Designing an antibody Fv against a bacterial VOC family protein

The target, a bacterial VOC family protein: MKPGVTGIGGVFFKSDDPIKLTEWYKKHLNFKLDEQGYMNFSWRESDNPEMKGLTVWSPFPKDTEYFNPGGNSYMINYRVHELDKLLKQLREAGVEVDEKVEEYDYGKFAWIMDPEGNRVELWEPSDDANELFGAG

The starting antibody: VH: QVQLQESGPGLVKPSETLSLTCTVSGFSDGKKIYHWVRQAPGKGLEWLGVILNYFFTKYNTPFTSRLTISVDTSKNQFSLKLSSVTAADTAVYYCARPLPDNNTHWGQGTLVTVSS VL: EIVLTQSPDFQSVTPKEKVTITCRASQSVNNRLHWYQQKPDQSPKLLIKHATTLVSGIPSRFSGSGSGTDFTLTINSLEAEDAATYYCQQSYGYPYTFGQGTKLEIK

Modelled complex:
Amino acid sequence: MKPGVTGIGGVFFKSDDPIKLTEWYKKHLNFKLDEQGYMNFSWRESDNPEMKGLTVWSPFPKDTEYFNPGGNSYMINYRVHELDKLLKQLREAGVEVDEKVEEYDYGKFAWIMDPEGNRVELWEPSDDANELFGAG
Amino acid sequence: QVQLQESGPGLVKPSETLSLTCTVSGFSDGKKIYHWVRQAPGKGLEWLGVILNYFFTKYNTPFTSRLTISVDTSKNQFSLKLSSVTAADTAVYYCARPLPDNNTHWGQGTLVTVSS
Amino acid sequence: EIVLTQSPDFQSVTPKEKVTITCRASQSVNNRLHWYQQKPDQSPKLLIKHATTLVSGIPSRFSGSGSGTDFTLTINSLEAEDAATYYCQQSYGYPYTFGQGTKLEIK
């Protein structure tokens, strides 16, 4: 499979009042929030159903720096395949790639800027990520 | 320069809830990973659970019914609650944060004693 | 649950000697095995990450080796300040687990 996006890992956005906003979604759209106020959407790839996916819906405080240097009020996390190869391709194509690469036991993260000034988070789950997304 | 400090009552009565807070100096509201680990006196280290802020929590199996790990972004803190404690829960409790430079920062630890 | 078994449980050692501590995992953890040092009344201190990588600021007399199920922490030319309890820890799968510990004392 070629390097690239395999799904949406997270939808992050700034909120004036994250607690009040999440309660609105719980009340009116029946969000099943975890103890932190995050909505986790579990899914499976149609072509690889053994592989679990997770999309996190999460408001951030309005003054968060996590989306910097992006100029907009949101940031999308894309789940990717072959992140190191993808970053090499993006650099060769002249895409602005953040020098920061973070590697943890559950996966590797990198950040890029799209042409409209949005910061984009790229996440490659580790091989054992199935345990992270297991039925809990 | 991130620093971690555990705080909370040093004495908790049996059957009550143990509550601890880990305060992070240099805190940012970005994605963060926090672990709780404990060590009973004279014993080894026991991993309790992890929170990855904005994604998930995972608890060690014996604690899934009693343990809650959470983050309060408005207070720059993350916390542990352990319900229905007994003397077996007496331990030094540590918070820990792995860093992207492949180091791990540990708090100094706080002793919690469960006693009448 | 992945069980980590350290050997020995205890060792009394002479300064300047080479010390070897082993850790055996009940299943492969690839290179997701880490070594910690803990002195009395102190928090654990990471020495070696991912089996072989020395953490910045840790003396070069410490080294790690192994992969899969068998791992070794080596202290070349032991110093008095190295008296401590050493733990291996795996981060390959949840729950994360620690070995039972190896206590080193100075003769």

The site combines strands rich in aromatic residues (Phe60, Tyr104, Phe109), loops carrying Gln36, Tyr38 and Tyr106, and a helical stretch around Leu132. Glu102, Asp105 and Asp128 make part of it acidic.

Antibody residues carry H: for the heavy chain or L: for the light, and are numbered sequentially along each. Target residues have no prefix. Each step alters the best design so far, called the parent. All structures here are modeled, so every effect on binding is a prediction rather than a measurement.

1. H:Ile51 rests against Gln36, and L:Tyr96 hydrogen-bonds to Asp105. What is the verdict on H:I51L with L:Y96N? Detrimental, by prediction, so the parent stays. The variant cannot be placed reliably on the target. Asparagine may be too short to reach Asp105, but either swap could be responsible.

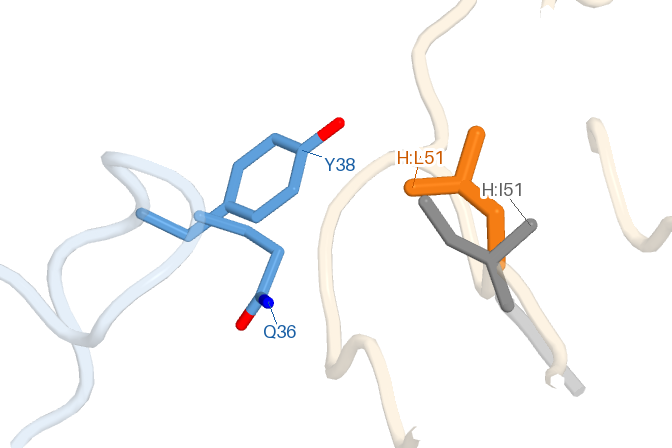
H:I51L beside Gln36 and Tyr38, with the old side chain gray, the new one orange and target residues blue. Dashes in these pictures mark polar contacts in a single prediction; the discussion ignores those that don't recur across predictions.

2. H:Tyr54, in CDR-H2, lies against Phe60. Does H:Y54R outperform the parent? No, it is predicted to underperform. No dependable bound structure emerges, but a flexible, charged arginine is plausibly a poorer neighbor for a phenyl ring.

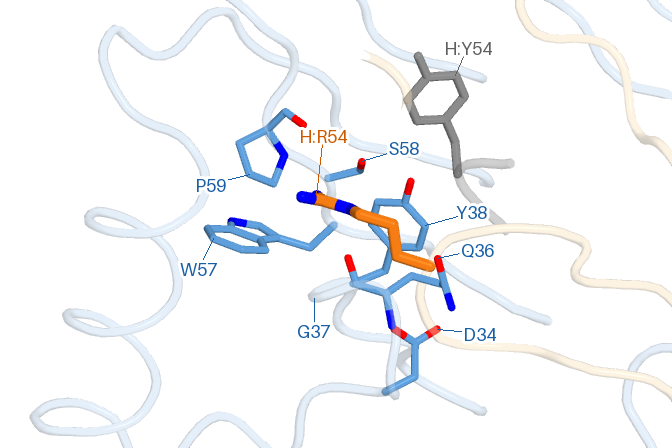
H:Y54R with Gln36, Tyr38, Trp57 and Ser58.

3. H:Y54L offers Phe60 a leucine in place of that tyrosine. Does the variant gain or lose affinity? It loses a great deal of predicted affinity, and its placement is uncertain. Hydrophobicity alone seems insufficient here, and both replacements point to a need for the flat ring.

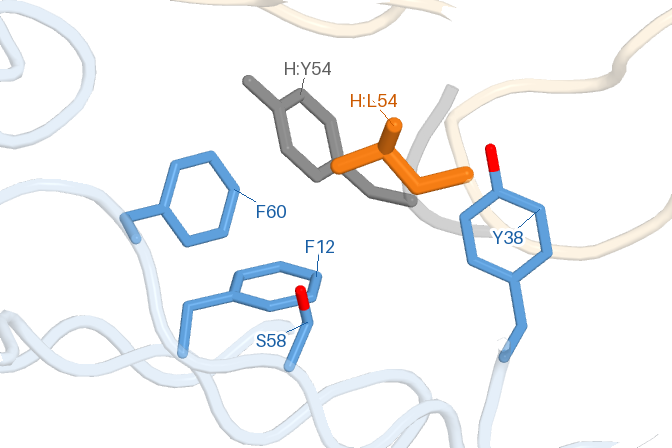
H:Y54L with Phe12, Tyr38, Ser58 and Phe60.

4. H:Leu52 leans on Tyr106, and H:Tyr54 on Phe60. Would H:L52R with H:Y54L give the target a stronger partner? No, a far weaker one is predicted, with no trustworthy geometry. H:Y54L was already very costly alone, so the arginine's share is unknown.

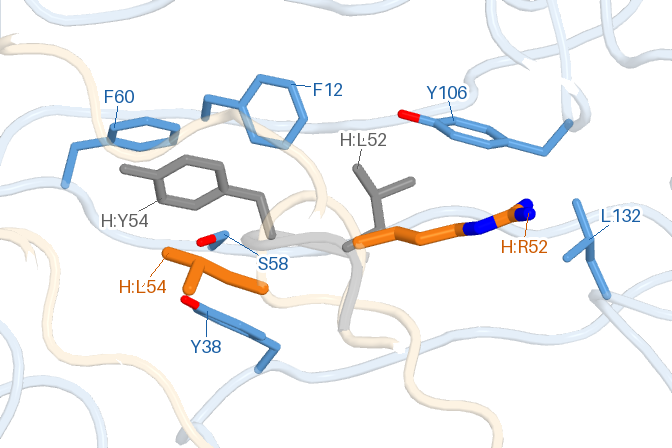
H:L52R and H:Y54L with Phe60, Tyr106 and Leu132.

5. L:Gly93, in CDR-L3, just grazes Asp128. What is the verdict on L:G93D? The computed effect is detrimental. The new contacts cannot be established, though a carboxylate added near Asp128 and Glu131 would probably be repelled.

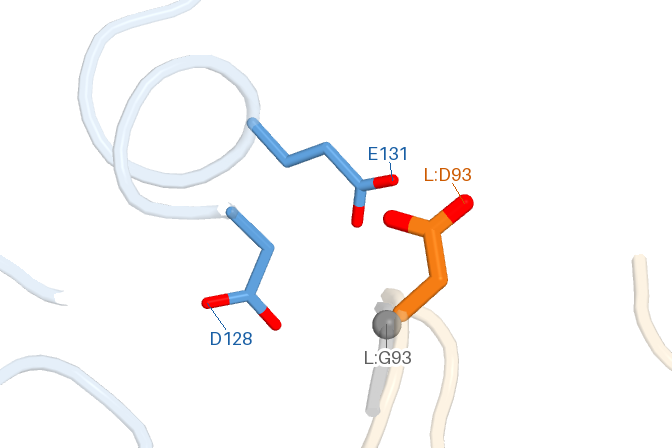
L:G93D with Asp128 and Glu131.

6. H:Gly30, in CDR-H1, makes only glancing contact with Tyr66. Does H:G30S outperform the parent? Yes, it is predicted to, and it becomes the new parent. Serine settles against Tyr66 and hydrogen-bonds to Lys100 and Glu102. Elsewhere, the H:Tyr54 backbone gains a hydrogen bond to Ser58, and H:Lys58 gains one to the Phe133 backbone. A small polar residue seems to engage partners that glycine leaves unused.

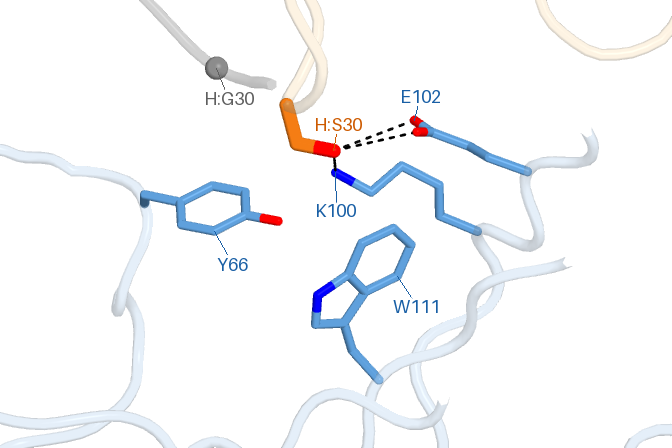
H:G30S with Tyr66, Lys100, Glu102 and Trp111.

7. H:Phe56, in CDR-H2, sits against Phe133. Does H:F56W gain or lose affinity? It loses affinity in the model and is dropped. Tryptophan meets Gly37 instead, H:Leu52 leaves Tyr106, and the H:Tyr54 backbone loses its hydrogen bonds to Tyr38 and Ser58. The larger ring appears to unseat the loop.

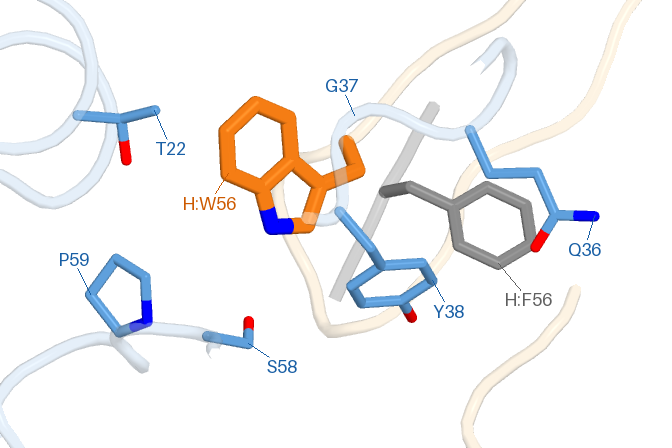
H:F56W with Gln36, Gly37 and Tyr38.

8. H:Asn53 now only brushes Tyr38, while L:Asn30 in CDR-L1 hydrogen-bonds to Asp128. Would H:N53Y with L:N30R make a stronger partner? No, a weaker one is expected. The arginine forms a salt bridge with Asp127, but the tyrosine finds no lasting contact. H:Phe55 loses Phe12, and hydrogen bonds to Tyr38 and Phe133 disappear. These losses may outweigh the new bridge, although neither swap is tested alone.

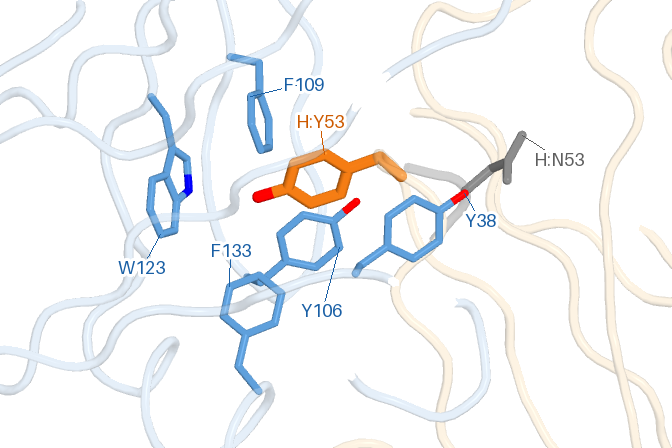
H:N53Y with Tyr38, Tyr106, Phe109 and Trp123.

9. H:Ser30 engages Tyr66, Lys100 and Glu102, and L:Asn30 bonds to Asp128. What is the verdict on H:S30G with L:N30S? Strongly detrimental, by prediction, and no reliable complex emerges. Undoing step 6 probably explains part of the loss, and a shorter reach toward Asp128 may add to it.

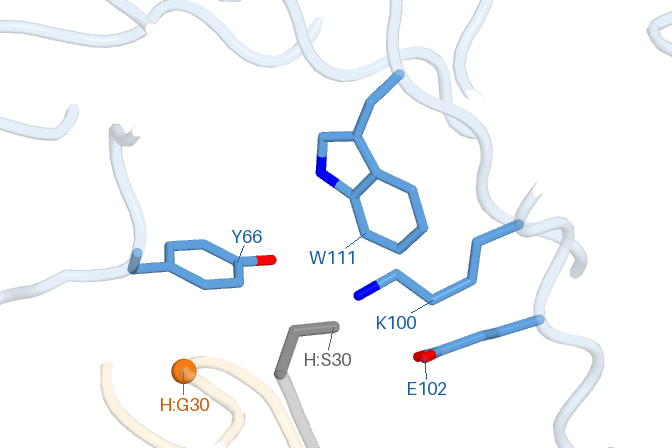
H:S30G with Tyr66, Lys100, Glu102 and Trp111.

10. H:Asp101, in CDR-H3, has no persistent target contact. Does H:D101W outperform the parent? No, it is predicted to underperform badly. Tryptophan reaches Asp105, but neighboring H:Pro100 comes away from Glu102 and Tyr104, and H:Lys58 loses its bond to Phe133. The added bulk likely displaces packing worth more than it supplies.

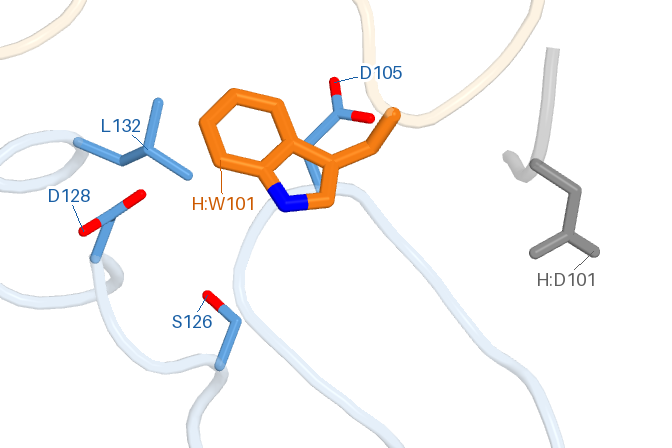
H:D101W with Asp105, Ser126, Asp128 and Leu132.

11. L:Tyr92, in CDR-L3, lies across Asp128 and Glu131. Does L:Y92N gain or lose affinity? Predicted affinity falls sharply. With no settled structure to inspect, one reasonable guess is that asparagine cannot cover the surface the ring does.

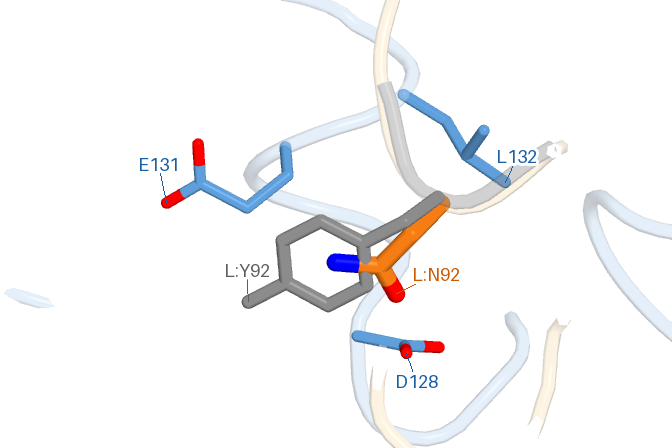
L:Y92N with Asp128, Glu131 and Leu132.

12. In this parent, L:Gly93 skims Glu131 and Leu132. Would L:G93H make a stronger partner? No, a roughly equivalent one is predicted, so glycine stays. Histidine touches Ala135, while H:Lys58 loses its bond to Phe133. There seems to be room for a side chain, which suggests that charge was the trouble in step 5.

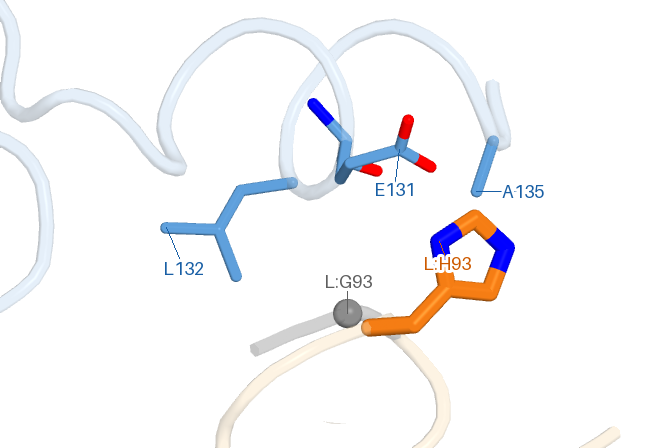
L:G93H with Glu131, Leu132 and Ala135.

13. L:Y92E puts glutamate where tyrosine covers Asp128 and Glu131. What is the verdict? Strongly detrimental in the model, with the binding geometry unresolved. Repulsion between acids may contribute, but neutral asparagine also fares badly, so the missing ring is the likely common cause.

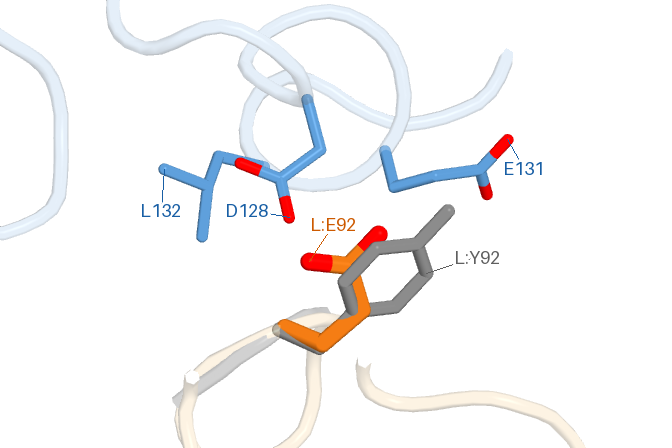
L:Y92E with Asp128, Glu131 and Leu132.

14. H:Phe55, in CDR-H2, nestles among Phe12, Val56 and Trp123. Does H:F55L outperform the parent? Yes, its predicted binding is better, and the swap is kept. Leucine retains Phe12 and trades the other contacts for Phe60. H:Thr57 now touches and hydrogen-bonds to Tyr38, although backbone bonds from H:Tyr54 to Tyr38 and from H:Ile69 to Gln36 are lost. A differently shaped hydrophobic group may let the loop settle more favorably.

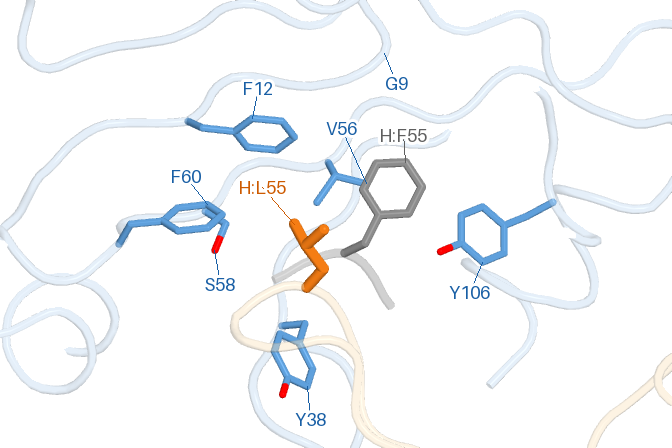
H:F55L with Phe12, Tyr38, Val56 and Phe60.

15. H:Leu55 contacts Phe12 and Phe60, while H:Pro98 in CDR-H3 has no consistent partner. Does the variant with H:L55Y and H:P98V gain or lose affinity? It gains predicted affinity, and both swaps carry forward. Tyrosine meets Phe12 and Val56, and valine lightly touches Tyr104. CDR-H1 rearranges its contacts: the backbones of H:Asp29 and H:Lys31 bond to Lys100 and Tyr104, respectively. Meanwhile H:Ser30 loses Trp111 and its backbone bond to Glu102, and H:Lys31 stops packing against Tyr66. Neither swap can be credited alone, but the ring's return cautions against reading step 14 as a demand for smaller size.

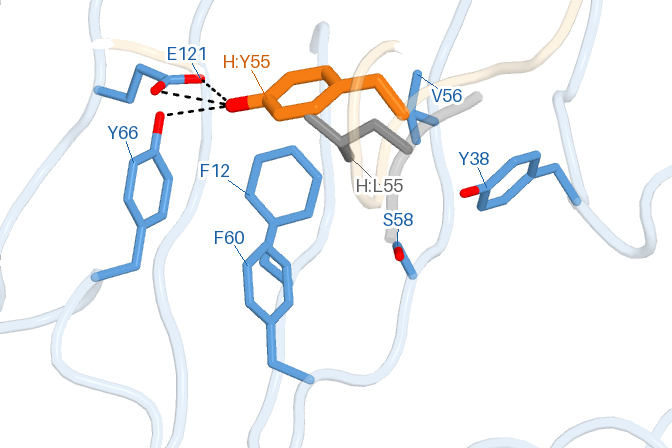
H:L55Y with Phe12, Val56, Phe60 and Tyr66.

16. H:Leu52 presses against Tyr106. Would H:L52I give the target a stronger partner? Yes, a stronger one is predicted, and it becomes the parent. Isoleucine keeps the Tyr106 contact, while hydrogen bonds appear from H:Thr57 to Tyr38 and from framework residue H:Ser74 to Asp63. The local contact does not explain the gain, though branching nearer the backbone might steady the loop.

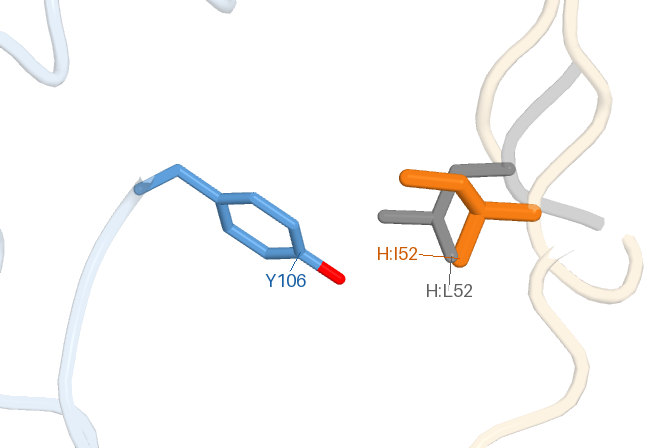
H:L52I with Tyr106.

17. H:Asp101 now shares a backbone-to-backbone hydrogen bond with Glu103, bringing their negative charges close. What is the verdict on H:D101G? Detrimental, by prediction, so aspartate stays. Glycine preserves the bond and removes the repulsion, while H:Ile52 gains Phe133 and H:Asn53 bonds to Tyr66. However, H:Asn53 leaves Phe60, and the bonds from H:Ser30 to Glu102 and from H:Ser74 to Asp63 break. Glycine's flexibility may cost more than the charge relief returns.

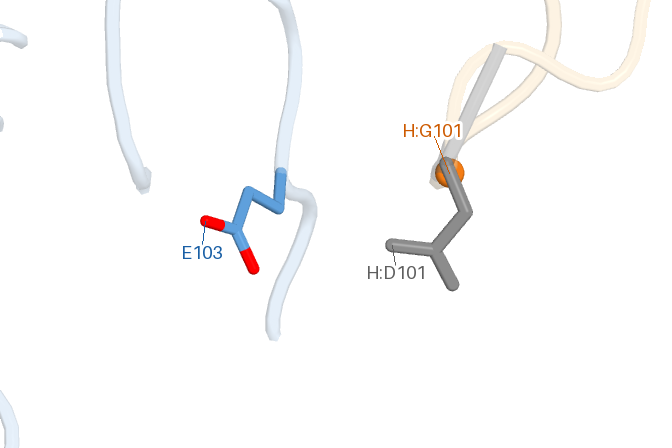
H:D101G with Glu103.

The best design comes from step 16 and is predicted to bind far better than the start, with a confidently modeled interface. It carries H:G30S, H:L52I, H:F55Y and H:P98V, and its light chain is unchanged.

Its sequence: VH: QVQLQESGPGLVKPSETLSLTCTVSGFSDSKKIYHWVRQAPGKGLEWLGVIINYYFTKYNTPFTSRLTISVDTSKNQFSLKLSSVTAADTAVYYCARVLPDNNTHWGQGTLVTVSS VL: EIVLTQSPDFQSVTPKEKVTITCRASQSVNNRLHWYQQKPDQSPKLLIKHATTLVSGIPSRFSGSGSGTDFTLTINSLEAEDAATYYCQQSYGYPYTFGQGTKLEIK

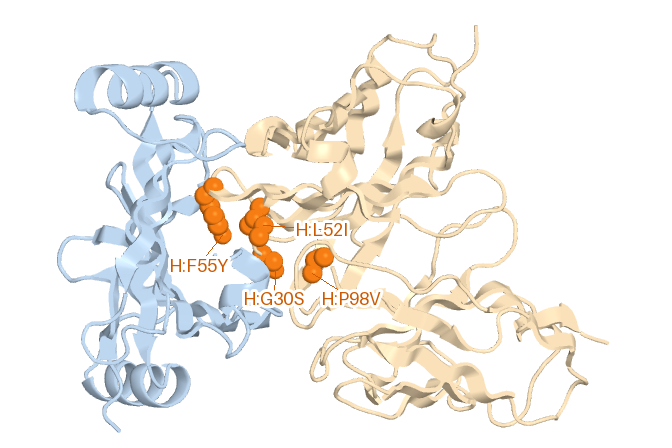
The whole final complex, with the target pale blue, the binder pale orange and side chains that differ from the start as orange spheres.

What does this target want from a binder? The predictions favor a closely fitted, largely hydrophobic CDR-H2: H:Ile52 on Tyr106, the ring of H:Tyr54 on Phe60, and H:Phe56 on Phe133. Against Phe12 they favor H:Leu55 or, better still, H:Tyr55 accompanied by H:Val98. In CDR-H1 they favor small, polar H:Ser30 near Glu102. Beside it in the final model, H:Lys31 runs along Tyr104, Phe109 and Trp111 and forms a salt bridge with Glu121, though no swap tests it.

On the light chain, the predictions favor keeping the ring of L:Tyr92 over Asp128 and Glu131. L:Arg32, also untested, supplies positive charge to Asp105 and Asp128.

The predictions discourage removing the rings of H:Tyr54 or L:Tyr92, putting an acid in place of L:Gly93, and forcing tryptophan in for H:Phe56 or H:Asp101. They also favor H:Asp101 over glycine despite its acidic neighbor, a reminder that a swap that looks helpful locally can cost contacts elsewhere.